# Editing a minibinder against a Paracoccaceae response regulator

The target is a two-component response regulator from Paracoccaceae, or possibly one domain of it: MTFSDLSVLHVEDEIIVAIETASVLADLGFGSVRVAHTLKSAESLVLAERFDVALLDVNLGNGERTIELGIALRERGTHVIFASGYNKCELGERLQSFDFIEKPLSRSDIEEVIHDILTARMSA

The starting design was an 80-residue minibinder: QPPFSRRTAERYAERLKRDEDFSEVLDRIAGEGADRISIAAEDPEELRAAFARAFRSVFPGDDRLLRLLASAAEALLERR

Here is the predicted structure of the unmutated complex.
Amino acid sequence: MTFSDLSVLHVEDEIIVAIETASVLADLGFGSVRVAHTLKSAESLVLAERFDVALLDVNLGNGERTIELGIALRERGTHVIFASGYNKCELGERLQSFDFIEKPLSRSDIEEVIHDILTARMSA
Amino acid sequence: QPPFSRRTAERYAERLKRDEDFSEVLDRIAGEGADRISIAAEDPEELRAAFARAFRSVFPGDDRLLRLLASAAEALLERR
């Protein structure tokens, strides 16, 4: 099983940042990288498609948050990673069971979390 | 700190002003993986506005680049 069979959703309101992060995900080998810069667009994608991994910025610039989206995605079997400018323990109890990256995102942080997810998937 | 160089931003602003396809902008940012990346948008104008905002946030001063970005954003809005 390779990354080329897998799809990832990335939700980030800063469009250039989102595309740069998407480039890292594509470089890792994901066969499909879907970007949404608004919660509404992300919700439409989730209704239309299934994703193996989701990398969700918790807070979008218009005050909307991706928490309920991430919970719904995980209930459907998607491996959800939240990203935020706050450390994990400040985000509340609901997010403590999710994989998490503190912003600013680095290439190595993304690579590490994704490889951990795929390793766990293969070992299970 | 800006996500890409001022020269890159100037090139993208000029292309936006010429009404070039956003897929070419994606190709330039994403490189070899661009064909596997897609951006969802409710409305193409929404996406163009997001690019305009991103450029203004990187170069907030009143300089030649900001004037080019304003022109490009205005031209994009008029196309809808």
């Amino acid at each position: 099983m390779t990354f080329s069979d897998l799809s990832v959703l990335h939700v980030e309101d800063e469009i250039i940042v989102a595309i740069e992060t998407a480039s890292v995900l594509a470089d890792l080998g994901f066969g499909s990288v879907r970007v949404a810069h608004t919660l509404k667009s992300a919700e439409s994608l989730v209704l239309a498609e299934r994703f193996d991994v989701a990398l969700l910025d918790v807070n979008l610039g218009n005050g909307e948050r991706t928490i309920e989206l991430g919970i719904a995605l995980r209930e459907r079997g998607t491996h959800v990673i939240f990203a935020s400018g706050y450390n994990k323990c400040e985000l509340g109890e609901r997010l403590q069971s999710f994989d998490f990256i503190e912003k600013p995102l680095s290439r190595s942080d993304i690579e590490e979390v994704i490889h951990d997810i795929l390793t766990a998937r293969m070992s299970a | 700190q800006p996500p890409f160089s001022r020269r890159t931003a100037e090139r993208y602003a000029e292309r936006l002003k010429r009404d070039e396809d956003f897929s070419e902008v994606l190709d330039r940012i994403a490189g070899e993986g661009a064909d596997r990346i897609s951006i969802a948008a409710e409305d193409p104008e929404e996406l163009r506005a997001a690019f305009a905002r991103a450029f203004r946030s990187v170069f907030p001063g009143d300089d030649r680049l900001l004037r080019l970005l304003a022109s490009a954003a205005e031209a994009l809005l008029e196309r809808r």

All structures and outcomes here were computed, and none was measured in an assay.

At the start, binder residues 36 to 40 ran alongside the target's edge strand, making backbone hydrogen bonds to its V33 and V35. The binder's second and third helices covered target I15, I16 and I19, a hydrophobic patch on the neighbouring helix. Each variant was made from the best design so far, called the parent, and compared with it.

## Variant 1

Bearing L to Y at position 26, R to Y at 36 and I to P at 37, the binder was predicted to bind less strongly. No reliable pose emerged. Binder R36 had hydrogen-bonded to the target backbone, and I37 had rested against target A22, A26 and V33. Proline suits strands poorly and may have distorted the pairing, though either tyrosine could have contributed.

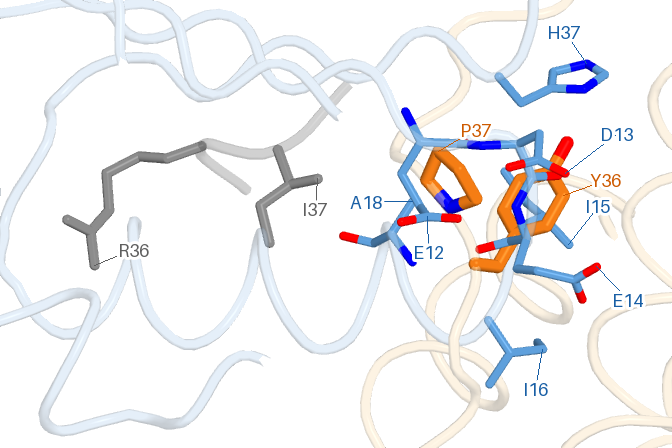
R to Y at 36 and I to P at 37, overlaid on the parent's pose with target E12 to I16, A18 and H37 drawn; old side chains are gray, new ones orange and target residues blue. These views use one predicted model apiece and draw its polar contacts as dashes; the discussion ignores those that don't recur across predictions.

## Variant 2

Following G to K at position 33, S to K at 38 and E to I at 42, predicted binding was weaker, and the binder's placement was uncertain. Binder S38 had paired with target V33 and V35 and hydrogen-bonded to R34. A lysine there might be repelled by that arginine.

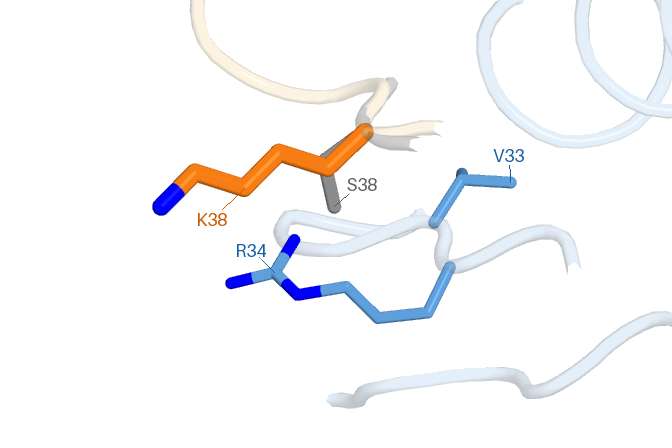
S to K at 38, with target V33 and R34.

## Variant 3

As a result of A to E at position 40 and F to H at 55, predicted affinity was neither gained nor lost. Binder E40 kept the backbone bond to target V35 and the contact with L45, adding a salt bridge to R34 and contact with S41. Binder A30 lost its hydrogen bond to target S23, perhaps offsetting this. Position 55 had no steady contact either way. The starting design remained the parent.

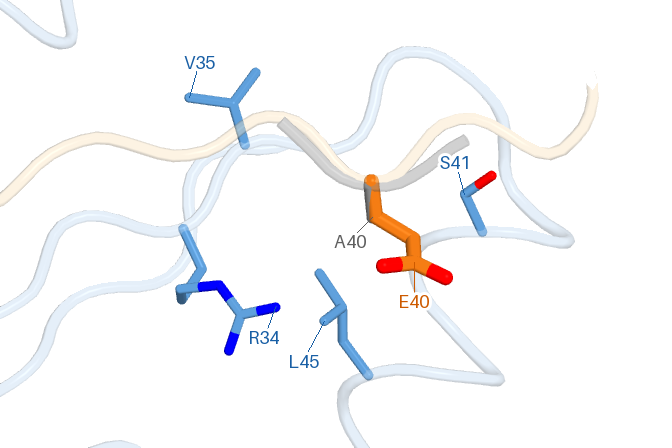
A to E at 40, with target R34, V35, S41 and L45.

## Variant 4

Next to the parent, the variant with A to E at position 40 and A to G at 54 was predicted to bind better. Binder E40 again formed its salt bridge with target R34. Binder G54 only grazed target I16, where alanine had made firm contact, while binder L65 reached target E20. Since variant 3 also had the salt bridge, it seems insufficient to explain the gain. This variant became the parent.

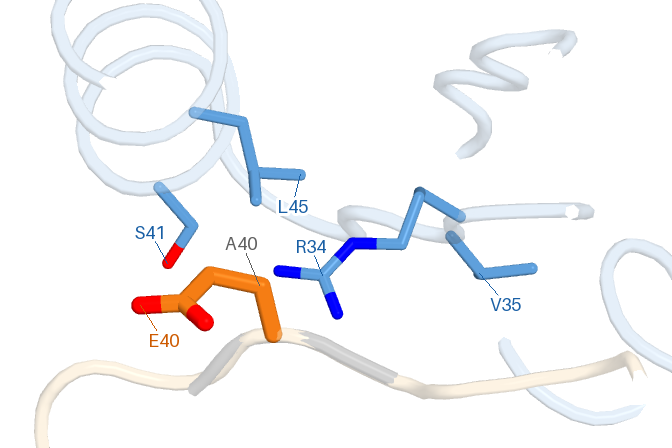
A to E at 40, beside target R34, V35, S41 and L45.

## Variant 5

Modelling A to S at position 30, I to V at 37 and L to A at 65 suggested poorer binding, with no dependable pose. Binder I37 had lain against target A22 and A26, and L65 against target E20. Shortening both plausibly removed useful packing.

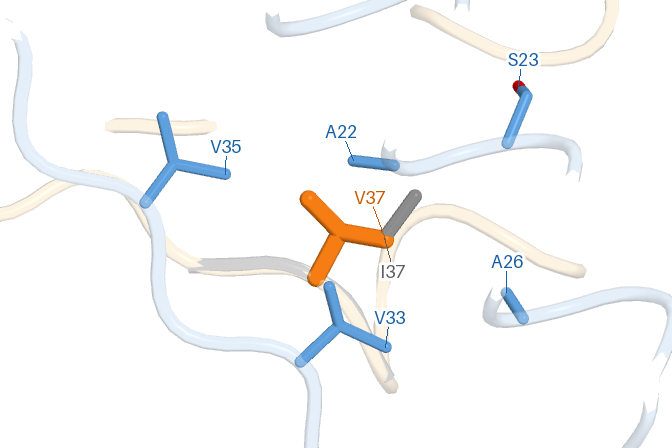
I to V at 37, with target A22, S23, A26, V33 and V35.

## Variant 6

I to V at position 37 and E to D at 42 probably left the binder holding less tightly, according to the prediction. Binder V37 touched target A22 and V33 but no longer A26. Binder D42 traded a hydrogen bond with target S44 for a salt bridge to K40 and a backbone bond to S41. Both valine variants fell behind, hinting that isoleucine's extra carbon helps fill this site.

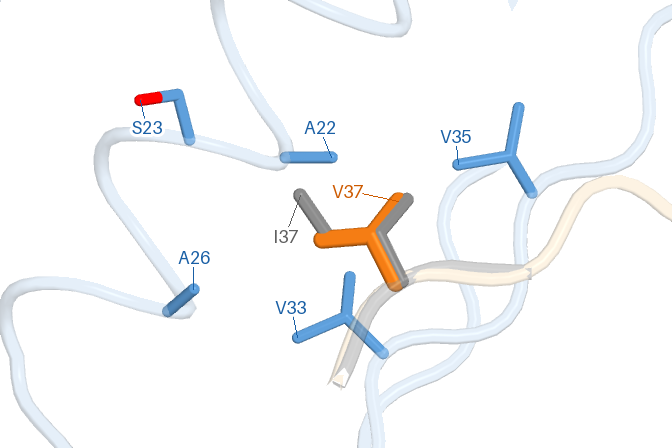
I to V at 37, among target A22, S23, A26, V33 and V35.

## Variant 7

Bearing G to L at position 33 and F to I at 51, the binder was predicted to bind far less strongly and could not be placed reliably. Binder F51 had spanned target I15, I16 and I19. Losing that cover may have mattered, but so may replacing G33, since loop glycines often adopt backbone angles that other residues cannot.

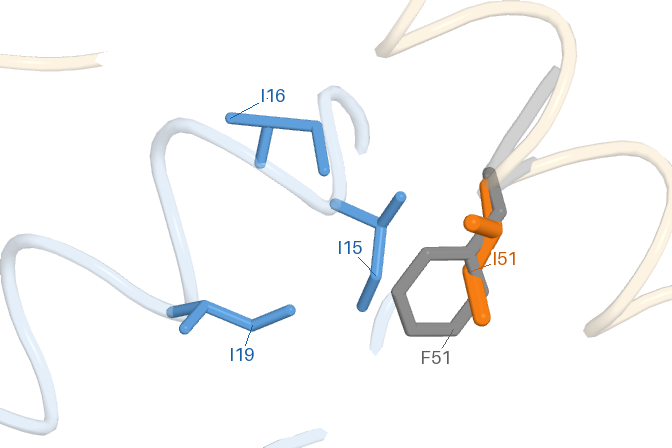
F to I at 51, with target I15, I16 and I19.

## Variant 8

Following E to Y at position 40 and S to R at 57, predicted binding was about as strong as before. Binder Y40 gave up the salt bridge to target R34 but lay against S41, S44 and L45, while binder R57 formed a salt bridge with target E14. The changes may have balanced, and neither was carried forward.

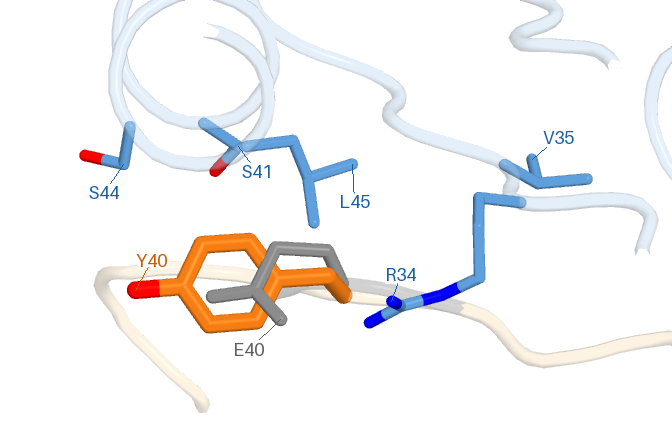
E to Y at 40, with target R34, V35, S41, S44 and L45.

## Variant 9

As a result of V to M at position 25, F to V at 51 and E to R at 78, predicted affinity was gained. The pose shifted. Binder M25 reached target E20 and S23, where valine had only brushed I16. Binder V51 merely skimmed target I15, but binder P3 and F4 moved onto target I15 and I16, apparently replacing the lost cover. Binder R78 made no steady contact.

An aromatic ring at 51 was thus dispensable in this combination. All three edits entered the parent.

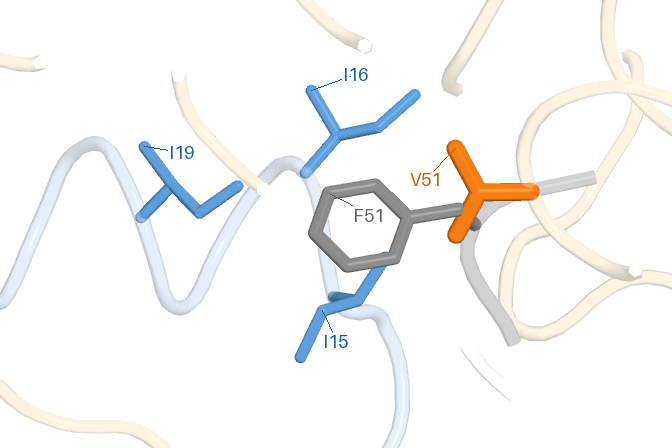
F to V at 51, with target I15, I16 and I19.

## Variant 10

Next to the parent, the variant with M to E at position 25 and A to L at 41 was predicted to bind far worse, without a settled pose. Binder M25 had touched target E20, so glutamate could have brought like charges together. Leucine at 41 may also have crowded the strand's end near target S41.

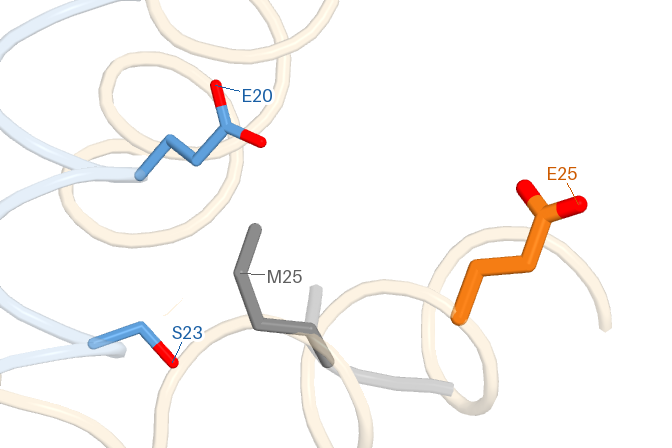
M to E at 25, overlaid on the parent's pose, with target E20 and S23.

## Variant 11

Modelling R to L at position 11, S to L at 38 and E to W at 42 suggested much poorer binding, and gave no trustworthy pose. Binder S38 and E42 had hydrogen-bonded to target R34 and to target T38 and S41, respectively. Bulky, greasy replacements may fit this polar edge badly.

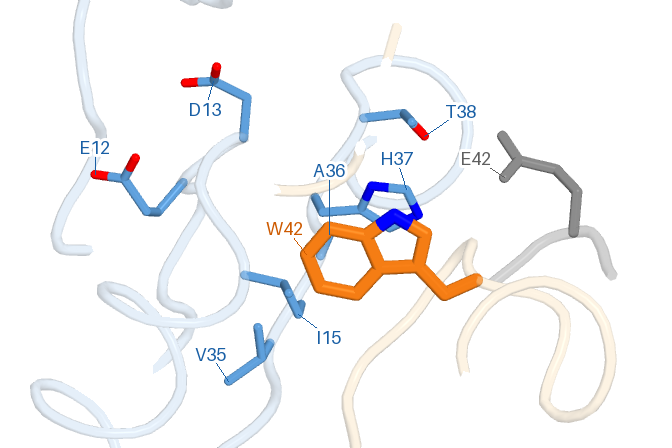
E to W at 42, overlaid on the parent's pose, with target residues including V35, A36, H37 and T38.

## Variant 12

R to Y at position 28 and A to R at 73 left the binder holding far less tightly in the prediction, with its position unresolved. Binder R28 had hydrogen-bonded to target S23 and formed a salt bridge with D27. Binder A73 had sat near target I19, where a long charged side chain would probably be unwelcome.

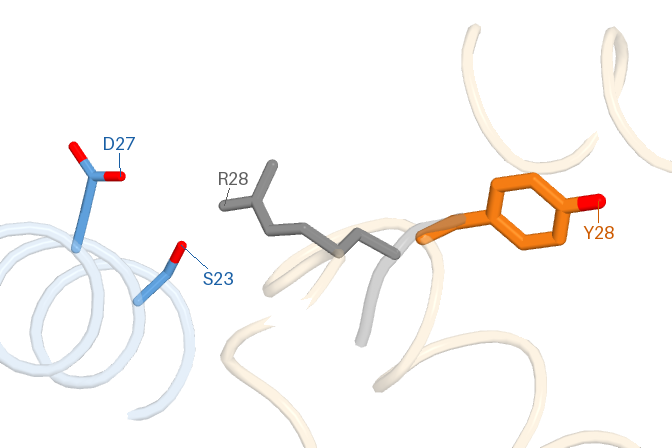
R to Y at 28, with target S23 and D27.

## Variant 13

Bearing A to I at position 41 and L to D at 69, the binder was predicted to bind far less strongly and found no convincing pose. Binder L69 had covered target I16, and burying aspartate against isoleucine is likely to be costly. As in variant 10, added bulk at 41 was also a suspect.

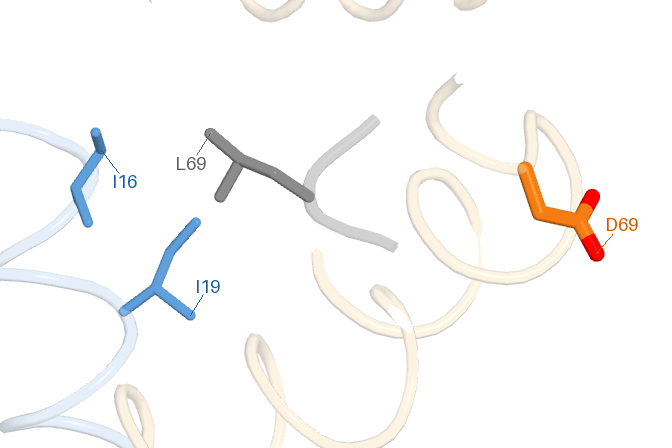
L to D at 69, overlaid on the parent's pose, with target I16 and I19.

## Variant 14

Following R to A at position 28 and R to Q at 36, the binder was predicted to bind about as strongly as before. Binder A28 lost the bonds to target S23 and D27. Binder Q36 lost the side-chain bonds to the backbone of target A26 and F30 but stayed paired with V33. Both arginines therefore looked dispensable, pointing to tyrosine's bulk or R73 as the trouble in variant 12. The parent was retained.

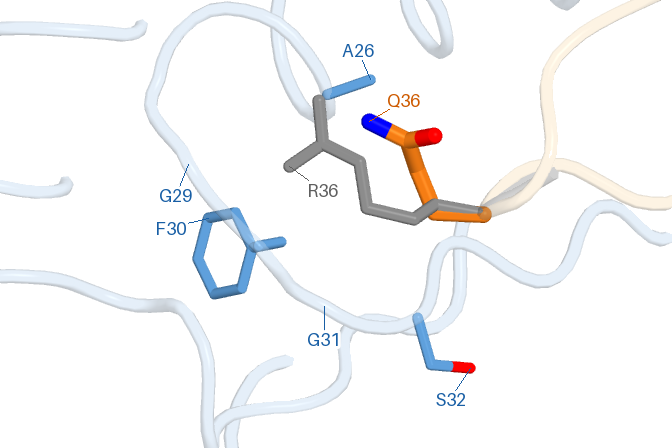
R to Q at 36, with target A26 and G29 to S32.

## Variant 15

As a result of Y to L at position 12, I to S at 37 and E to G at 42, much predicted affinity was lost, along with any clear pose. Binder Y12 had lain across target I16, V17 and E20, hydrogen-bonding to E20, which leucine's side chain cannot do. Serine at 37 probably left the hydrophobic site by target A22, A26 and V33 underfilled.

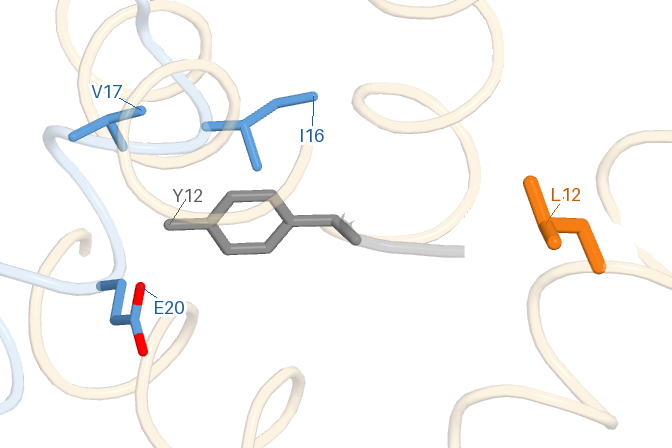
Y to L at 12, overlaid on the parent's pose, with target I16, V17 and E20.

## Variant 16

Next to the parent, the variant with F to H at position 55 and V to F at 58 was predicted to bind better. Binder H55 made no steady contact and F58 only grazed target E14, so their own contacts explain little. The pose shifted again: binder P3 and F4 left target I15 and I16, while binder T8 met target K103 and P104, and binder Y12 met K103. The edits may have acted by repositioning the first helix. Both were kept.

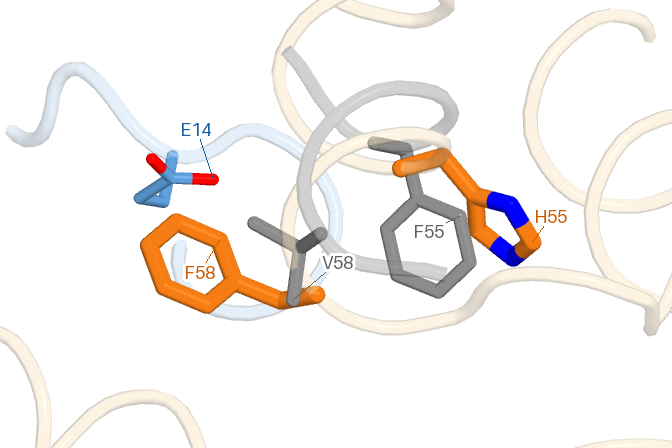
V to F at 58 and F to H at 55, with target E14 and the old binder overlaid on the new pose.

## Variant 17

Modelling L to Y at position 26, S to M at 38 and I to F at 39 suggested much poorer binding, with no reliable placement. Binder S38 had paired with the target strand, I39 had rested on target V35, and L26 had brushed target I19. Larger side chains here may have pushed the strands apart.

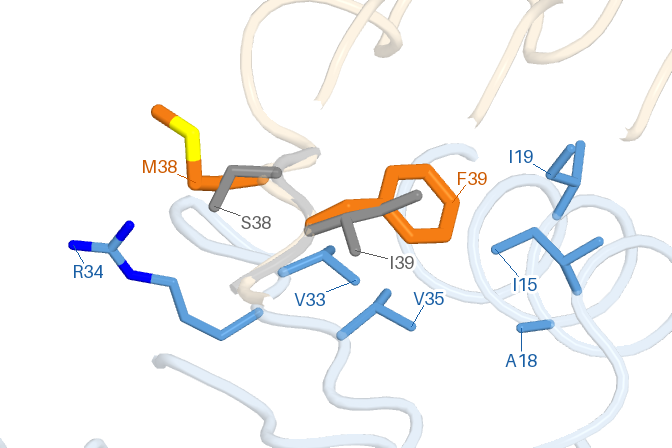
S to M at 38 and I to F at 39, with target I15, A18, I19 and V33 to V35.

## Variant 18

D to G at position 21, E to P at 42 and S to R at 57 probably left the binder holding more tightly, according to the prediction. Binder R57 formed a salt bridge with target E14, as it had in variant 8 without a net gain. Binder P42 gave up hydrogen bonds to target S41 and S44, but may have stiffened its loop, and binder E40 gained contact with S41. Position 21 had no steady contact before or after. All three edits were kept, with none singled out as the cause.

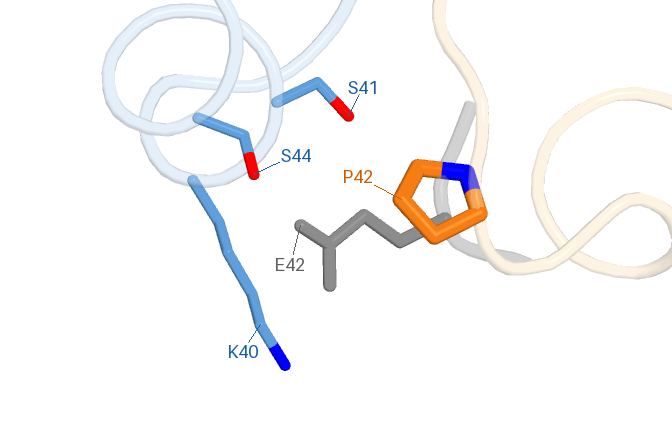
E to P at 42, with target K40, S41 and S44.

## The final design

Variant 18 was the best overall, combining the edits of variants 4, 9, 16 and 18. It was predicted to bind far better than the starting design, with a confidently modelled interface.

Its sequence was: QPPFSRRTAERYAERLKRDEGFSEMLDRIAGEGADRISIEAPDPEELRAAVARGHRRFFPGDDRLLRLLASAAEALLRRR

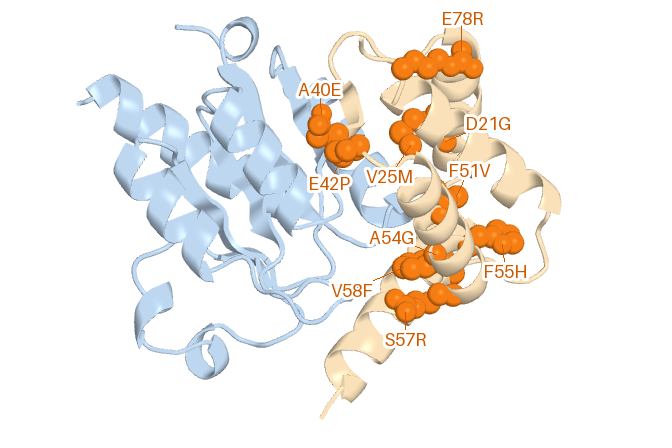
The final complex, with the target pale blue, the binder pale orange and side chains that differ from the start as orange spheres.

## What this target wants from a binder

The predictions favor a strand at binder positions 36 to 40, paired with target V33 and V35. They favor isoleucine at 37 against target A22 and A26, and a small serine at 38. Every variant replacing either fell behind, although always alongside other edits. Positions 36 and 40 were more tolerant.

The target's I15, I16 and I19 appear to need hydrophobic cover, finally supplied by binder M25, L47, V51, F58, F59, L69 and L76. Around that patch, the modelled interface favors positive charges, with binder R57 facing target E14 and binder R15 facing target E20. Binder F4, T8, R11 and Y12 extended the contact onto the target loops at G85 to Y86 and K103 to L105.

The predictions argue against charges beside the hydrophobic patch at binder positions 69 and 73, an acid at 25, tyrosine at 26, and added bulk at 33, 38, 39 or 41. They also disfavor proline within the strand, although it was accepted in the following loop at 42. Each of these preferences is an inference from edits made in combination.